Substitutions in a minibinder against a VOC domain-containing protein

The target was a VOC domain-containing protein from Magnoliopsida.

Target sequence: MASNLNPAYAYTVVYVKDVAKSVAFYAKAFGYNVRRLDQSHRWGELESGHTTIAFTPEHQRETDEKSGSVQKPVGPKERQQVEVCFAFADVDAAYKTAVESGAVPVSPPEDKEWGQRVGYVRDIDGIVVRLGSYVKEPSSSH

Starting binder sequence: QNRFLTAEEILELYLAYLKENGTDEDYQAVKKLADKGDYNMAFVAIIEFGVEEKYGFSLEDLYQ

Folding the sequences together gives this model.
Amino acid sequence: MASNLNPAYAYTVVYVKDVAKSVAFYAKAFGYNVRRLDQSHRWGELESGHTTIAFTPEHQRETDEKSGSVQKPVGPKERQQVEVCFAFADVDAAYKTAVESGAVPVSPPEDKEWGQRVGYVRDIDGIVVRLGSYVKEPSSSH
Amino acid sequence: QNRFLTAEEILELYLAYLKENGTDEDYQAVKKLADKGDYNMAFVAIIEFGVEEKYGFSLEDLYQ
């Protein structure tokens, strides 16, 4: 008998140098609304529909001891294994706004074979973020 | 007590601090954004201005 676990994707946790600065940066660079921030700056969240993007400090004694230290991309040829994609109706405008807000350009938006327009930037901690157009829902007509 | 704050609540605490302890210029810059209801950009401005560093306080200090 299969379990009644009923999973949901709750949120992504991004490990950062300074939670308040990252929350402010993501709000400015990508247009997110700030959901909440704890008063000690140990946890911050952005509004993103049914889930959130959360931020916590990259160095935490208990987490480091139990789960290991955060591995950060340190050079232009390195990226983290897990990436987020933020979707926009106008990816070119989103990319421009992100770079003007201090994101480091990686790849300007290009049309991809699967029909998505995609660009890449790095955030203030060097984390690669994908900016993408919405993938069109399949039509019910054939 | 470790309380989560919305952008609006954060803004209210910073504005109260700046009204009491800040320059008129700093207070008015943040208040202008708050009066428009642009709480996210007011929060961004506070962090980018380095208000906490400039005046030597933290958000945690404002819980009185």

All structures and binding outcomes described here were estimated by computation, and none has been measured.

F49I, in the binder's third helix, was predicted to be tolerated, with no clear gain or loss. Neither phenylalanine nor isoleucine kept a steady contact with the target, which probably explains the indifference. Binder Leu59 lost its contact with target His41 at no evident cost. The starting design remained the parent sequence, the best design so far and the basis for the next variant.

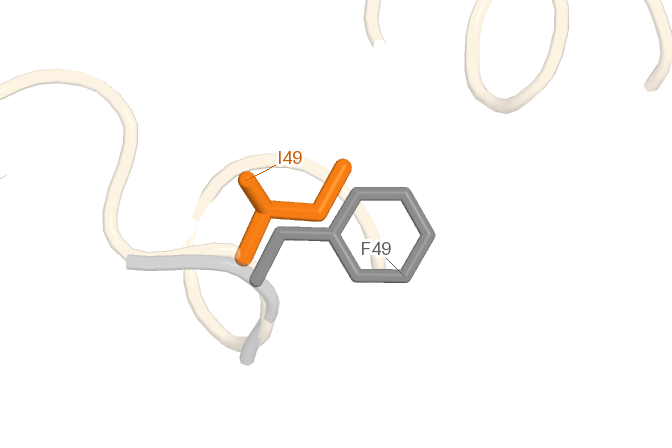
F49I is shown with the old side chain gray and the new one orange; target residues, blue in close-ups, are too distant to appear here. In every panel, a dashed line is a polar contact in that particular model; the text follows the consensus of the predictions, so the two can differ.

I10R and E48Q together were predicted to be severely damaging, and the binder could no longer be placed reliably on the target. In the parent, binder Ile10 lay against target Leu37, and binder Glu48 formed a salt bridge with target Lys28. The pair put a charge into a hydrophobic contact and removed one from an ion pair. Either could have been responsible, and neither was kept.

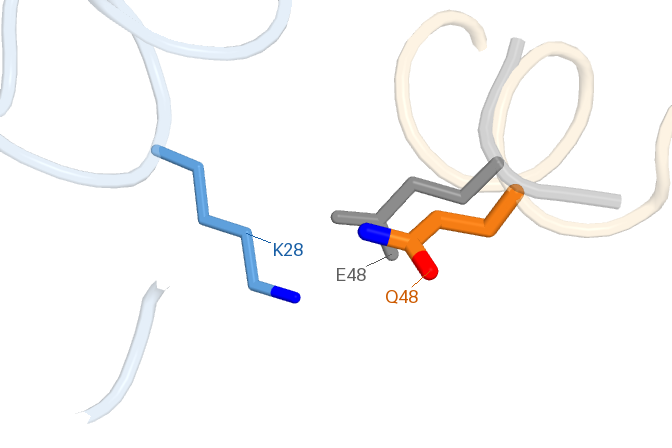
E48Q is shown near target Lys28, with the variant laid onto the parent's pose.

Y63L, in the binder's fifth helix, was predicted to be advantageous. Leucine rested against target Gln39, as tyrosine had, while binder Leu59 lost touch with target His41. A smaller aliphatic side chain may fit this spot more easily, but the contacts did not explain the gain. This variant became the parent sequence.

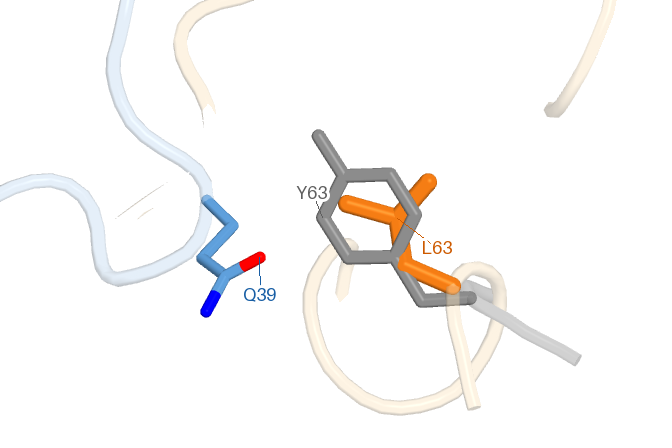
Y63L is shown beside target Gln39.

F43L was predicted to be highly damaging and left no dependable model of the complex. Binder Phe43, in the third helix, had covered a hydrophobic patch formed by target Val23, Ala24, Val34 and Leu37. Leucine is also hydrophobic, but probably lacks the reach and broad face needed to span that patch. Phe43 was retained.

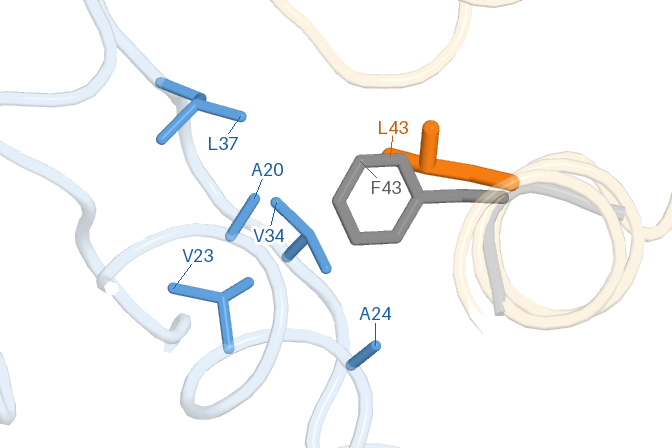
F43L is shown with target Ala20, Val23, Ala24, Val34 and Leu37.

The prediction for T6D was neutral. In the binder's N-terminal loop, threonine and aspartate both only grazed target Arg35 and Arg36, perhaps too loosely for the added negative charge to matter. Binder Leu59 regained its contact with target His41, and the parent sequence stayed as it was.

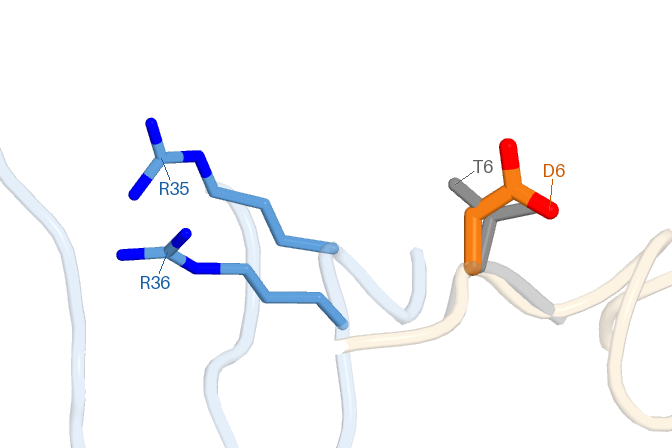
T6D is shown near target Arg35 and Arg36.

Combining N2P, T6D and F49I was predicted to be advantageous. Binder Asn2 had hydrogen-bonded to target Asp38 and Ser40, whereas proline only brushed target Asp38 and Gln39. Binder position 6 stayed marginal and position 49 stayed off the interface. Elsewhere, binder Arg3 gained a hydrogen bond from its backbone to target Gln39, binder Phe4 gained contact with target Leu37, and binder Glu53 came near the like-charged target Asp18. Proline restricts the backbone and may have settled the loop against the target, but it was never tried alone, so the gain belongs to the combination. All three substitutions were carried forward.

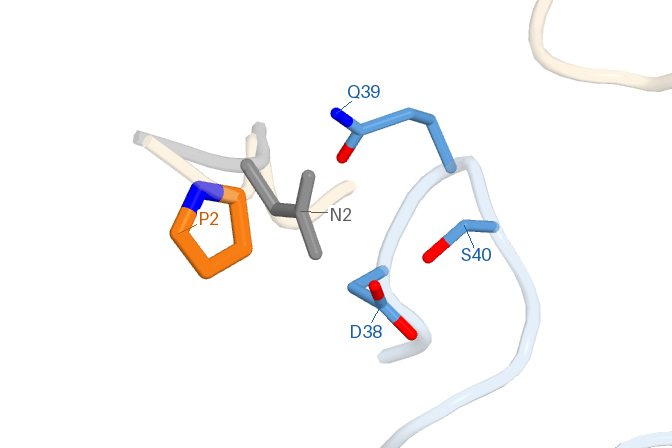
N2P is shown with target Asp38, Gln39 and Ser40.

L11V with F57V was also predicted to be advantageous. Binder position 11, in the first helix, and position 57, in a loop, had no lasting contact with the target before or after. The smaller side chains may have adjusted the binder's own packing, though the interface offered no explanation. Both entered the parent sequence.

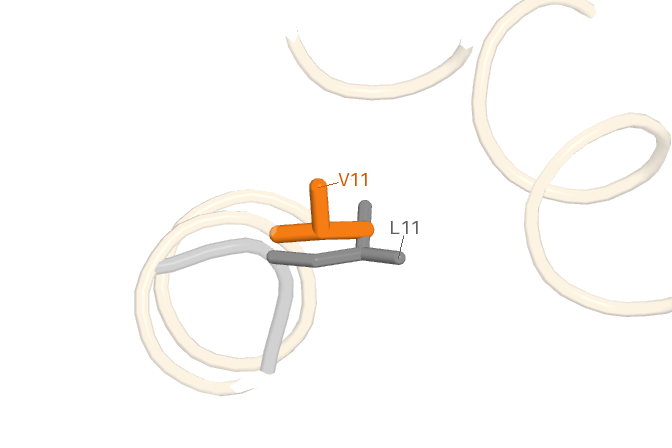
L11V is shown, with no target residue near enough to draw.

F43E was predicted to be severely damaging, with no reliable placement of the binder. It replaced the ring that had covered target Val23, Ala24, Val34 and Leu37 with a carboxylate. Burying a charge among nonpolar side chains is costly, which probably compounded the loss of packing. The variant was dropped.

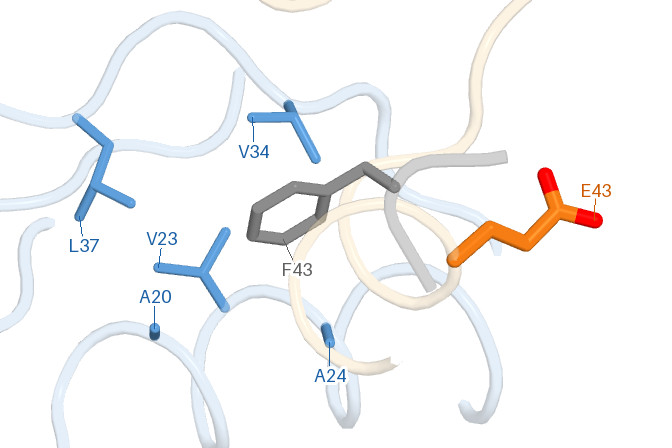
F43E is shown on the parent's pose, with target Ala20, Val23, Ala24, Val34 and Leu37.

The reversion D6T was predicted to be tolerated. Threonine skimmed target Arg35 and Arg36 much as aspartate had, again suggesting that charge mattered little here. Added contacts between binder Pro2 and target Asp38, and between binder Glu60 and target Ser40, brought no clear benefit. The parent kept Asp6.

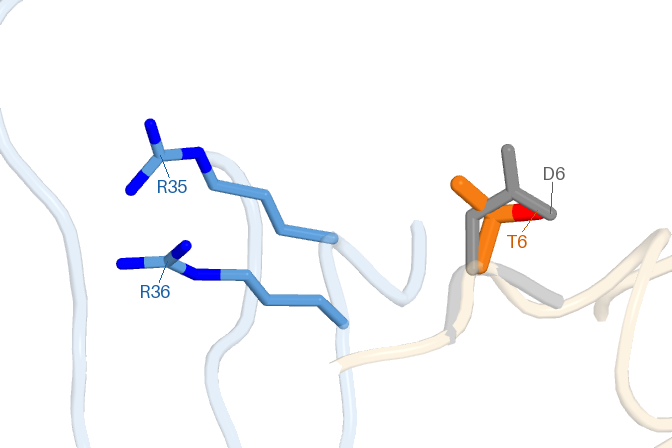
D6T is shown near target Arg35 and Arg36.

I47V, in the binder's third helix, was predicted to be neutral. Valine reached the same target helix residues as isoleucine, namely Ala20, Lys21 and Ala24. Both side chains are branched and hydrophobic, and the extra carbon appeared dispensable. With nothing gained, Ile47 stayed.

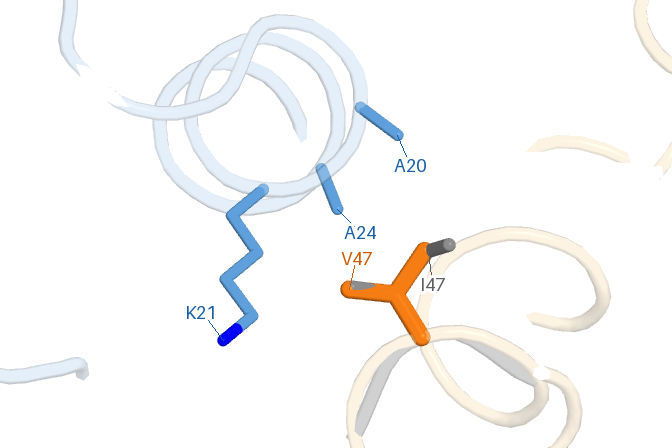
I47V is shown against target Ala20, Lys21 and Ala24.

R3D, L5Y and V44I together were predicted to be damaging. Binder positions 3 and 5 kept their main-chain hydrogen bonds to target Gln39 and Leu37, respectively. Binder Tyr5 added contact with target Gln39, binder Ile44 reached target Ala27 as well as Ala24 and Lys28, and binder Pro2 met target Asp38. These contacts did not account for the decline. An acidic residue near target Asp38, or crowding by the larger side chains, might have contributed. None of the three was adopted.

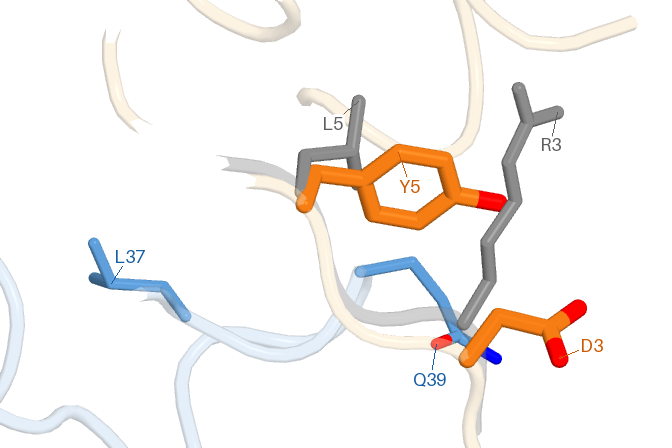
L5Y and R3D are shown with target Leu37 and Gln39.

N40W was predicted to be strongly damaging, and the binder's position became uncertain. Binder Asn40, in the third helix, had lain against target Asn33 and hydrogen-bonded both to that residue and to the backbone of target Val34. Tryptophan probably could neither fit that space nor reproduce the small amide's bonds. Asn40 was kept.

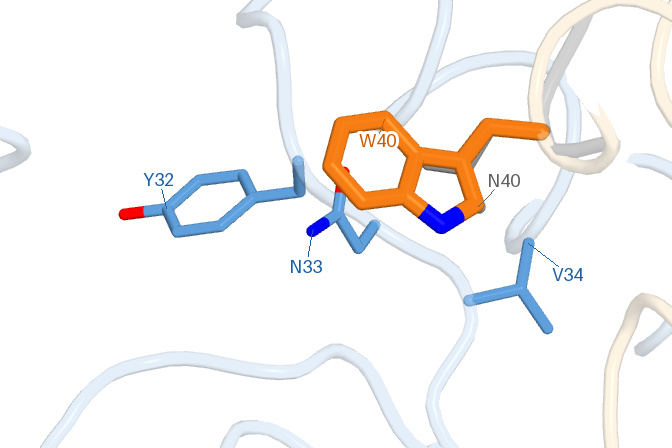
N40W is shown with target Tyr32, Asn33 and Val34.

For F4H, the predicted damage was also large. Binder Phe4, in the N-terminal loop, had nestled against target Arg36, Leu37, Asp38 and Trp43. Histidine lost Leu37 while keeping the others. Its smaller, more polar ring probably covered this strand surface less well, even though most contacts survived. The parent was unchanged.

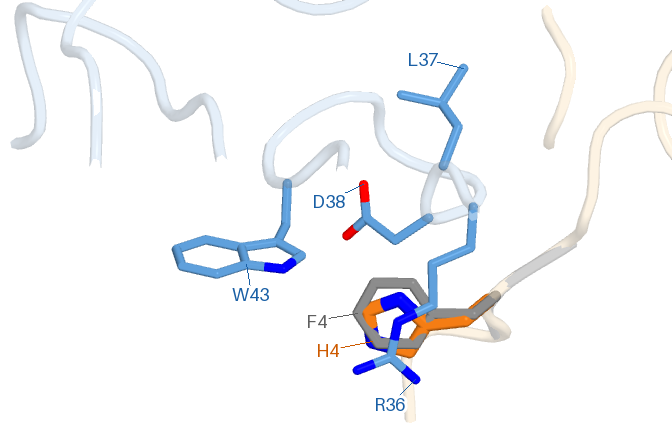
F4H is shown with target Arg36, Leu37, Asp38 and Trp43.

The variant carrying R3T, N40S and F43L was predicted to be damaging. Binder Thr3 preserved the backbone pairing with target Gln39 and added another hydrogen bond to it. Binder Ser40 still bonded to the backbone of target Val34 and touched target Asn33, but lost the hydrogen bond to the latter. Binder Leu43 reached only Val34 of the target's hydrophobic patch, and binder Ala7 lost contact with that same valine. Thinner coverage of the patch is a plausible cause, although the effects were not separated. Why this variant suffered less than F43L alone was unclear, as the parent sequence also differed. It was set aside.

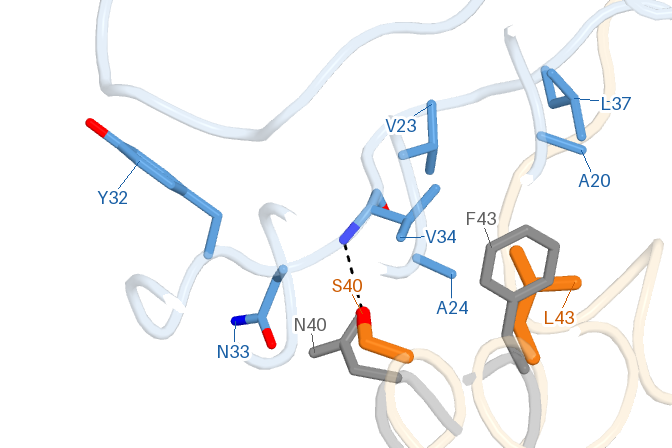
N40S and F43L are shown with target Ala20, Val23, Ala24, Tyr32, Asn33, Val34 and Leu37.

D6Q, V44W and E52T together were predicted to be severely damaging and gave no trustworthy arrangement of the two chains. Binder Asp6 and Glu52 had been peripheral, the former beside target Arg35 and Arg36 and the latter beside target His41. Binder Val44 had sat directly against Ala24 and Lys28 of the target helix. A clash from the bulky tryptophan is therefore the likeliest cause, though it was not tested alone. All three were discarded.

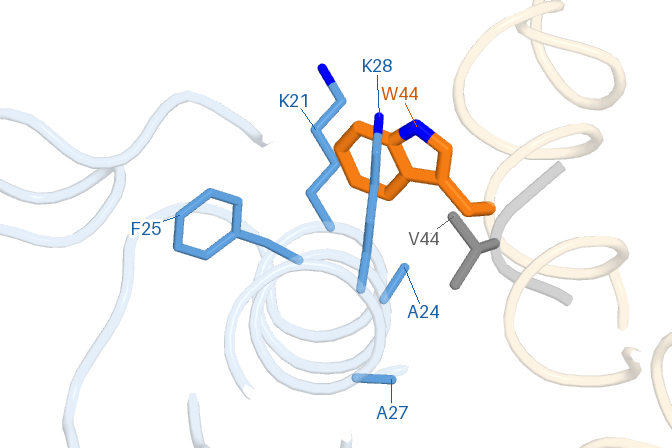
V44W is shown with target Lys21, Ala24, Phe25, Ala27 and Lys28.

I10V with F43Y was predicted to be tolerated. Binder Val10 still touched target Leu37. Binder Tyr43 kept target Val23, Ala24 and Leu37, lost Val34, and gained a hydrogen bond to target His41. Binder Leu5, Leu59 and Glu60 also picked up contacts with target Gln39, His41 and Ser40, respectively. The aromatic ring apparently preserved the coverage that leucine and glutamate could not, but there was no net gain and the parent sequence stood.

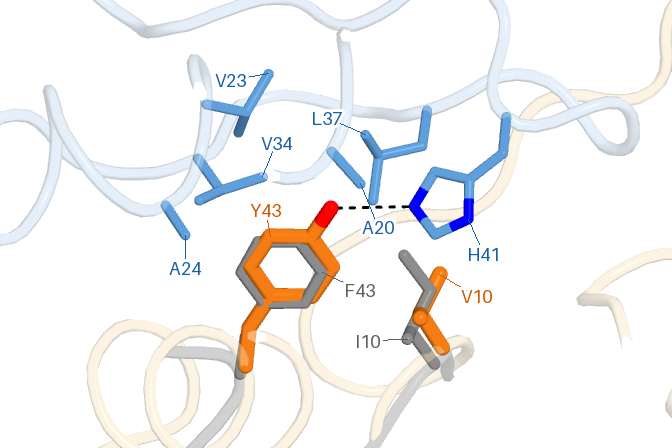
F43Y and I10V are shown with target Ala20, Val23, Ala24, Val34, Leu37 and His41.

The best design overall carried N2P, T6D, L11V, F49I, F57V and Y63L. It was predicted to be far better than the starting design, and its interface was modelled with confidence.

Final binder sequence: QPRFLDAEEIVELYLAYLKENGTDEDYQAVKKLADKGDYNMAFVAIIEIGVEEKYGVSLEDLLQ

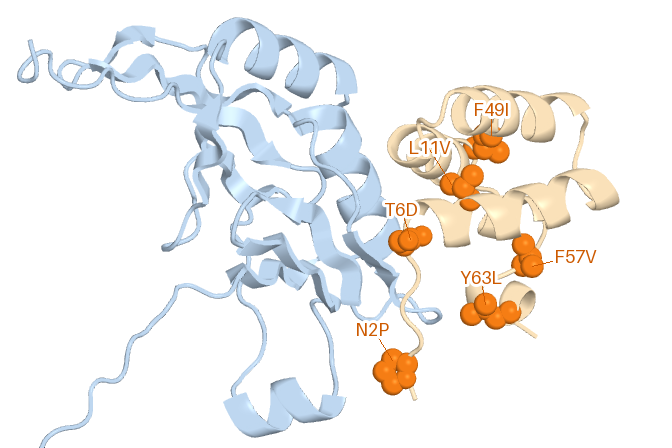
The final complex is shown with the target pale blue, the binder pale orange and the side chains that differ from the start as orange spheres.

Against this target, the predictions favored two aromatic anchors on the binder: phenylalanine at position 4, against target Arg36, Leu37, Asp38 and Trp43, and phenylalanine or tyrosine at position 43, over the patch around target Val23, Ala24 and Leu37. They also favored a small hydrogen-bonding asparagine at binder position 40, facing target Asn33 and Val34. Around these, the best design had compact hydrophobic side chains at positions 10, 44 and 47, a salt bridge from Glu48 to target Lys28, and backbone pairing from positions 3 and 5 to target Gln39 and Leu37. Predicted gains came at the rim or away from the interface, through leucine at binder position 63 and the combinations containing Pro2 and Val11 with Val57. The predictions argued against histidine at binder position 4, leucine or glutamate at 43, and tryptophan at 40. On the weaker evidence of combined substitutions, they also discouraged bulk at 44, a charge at 10 and loss of the charge at 48.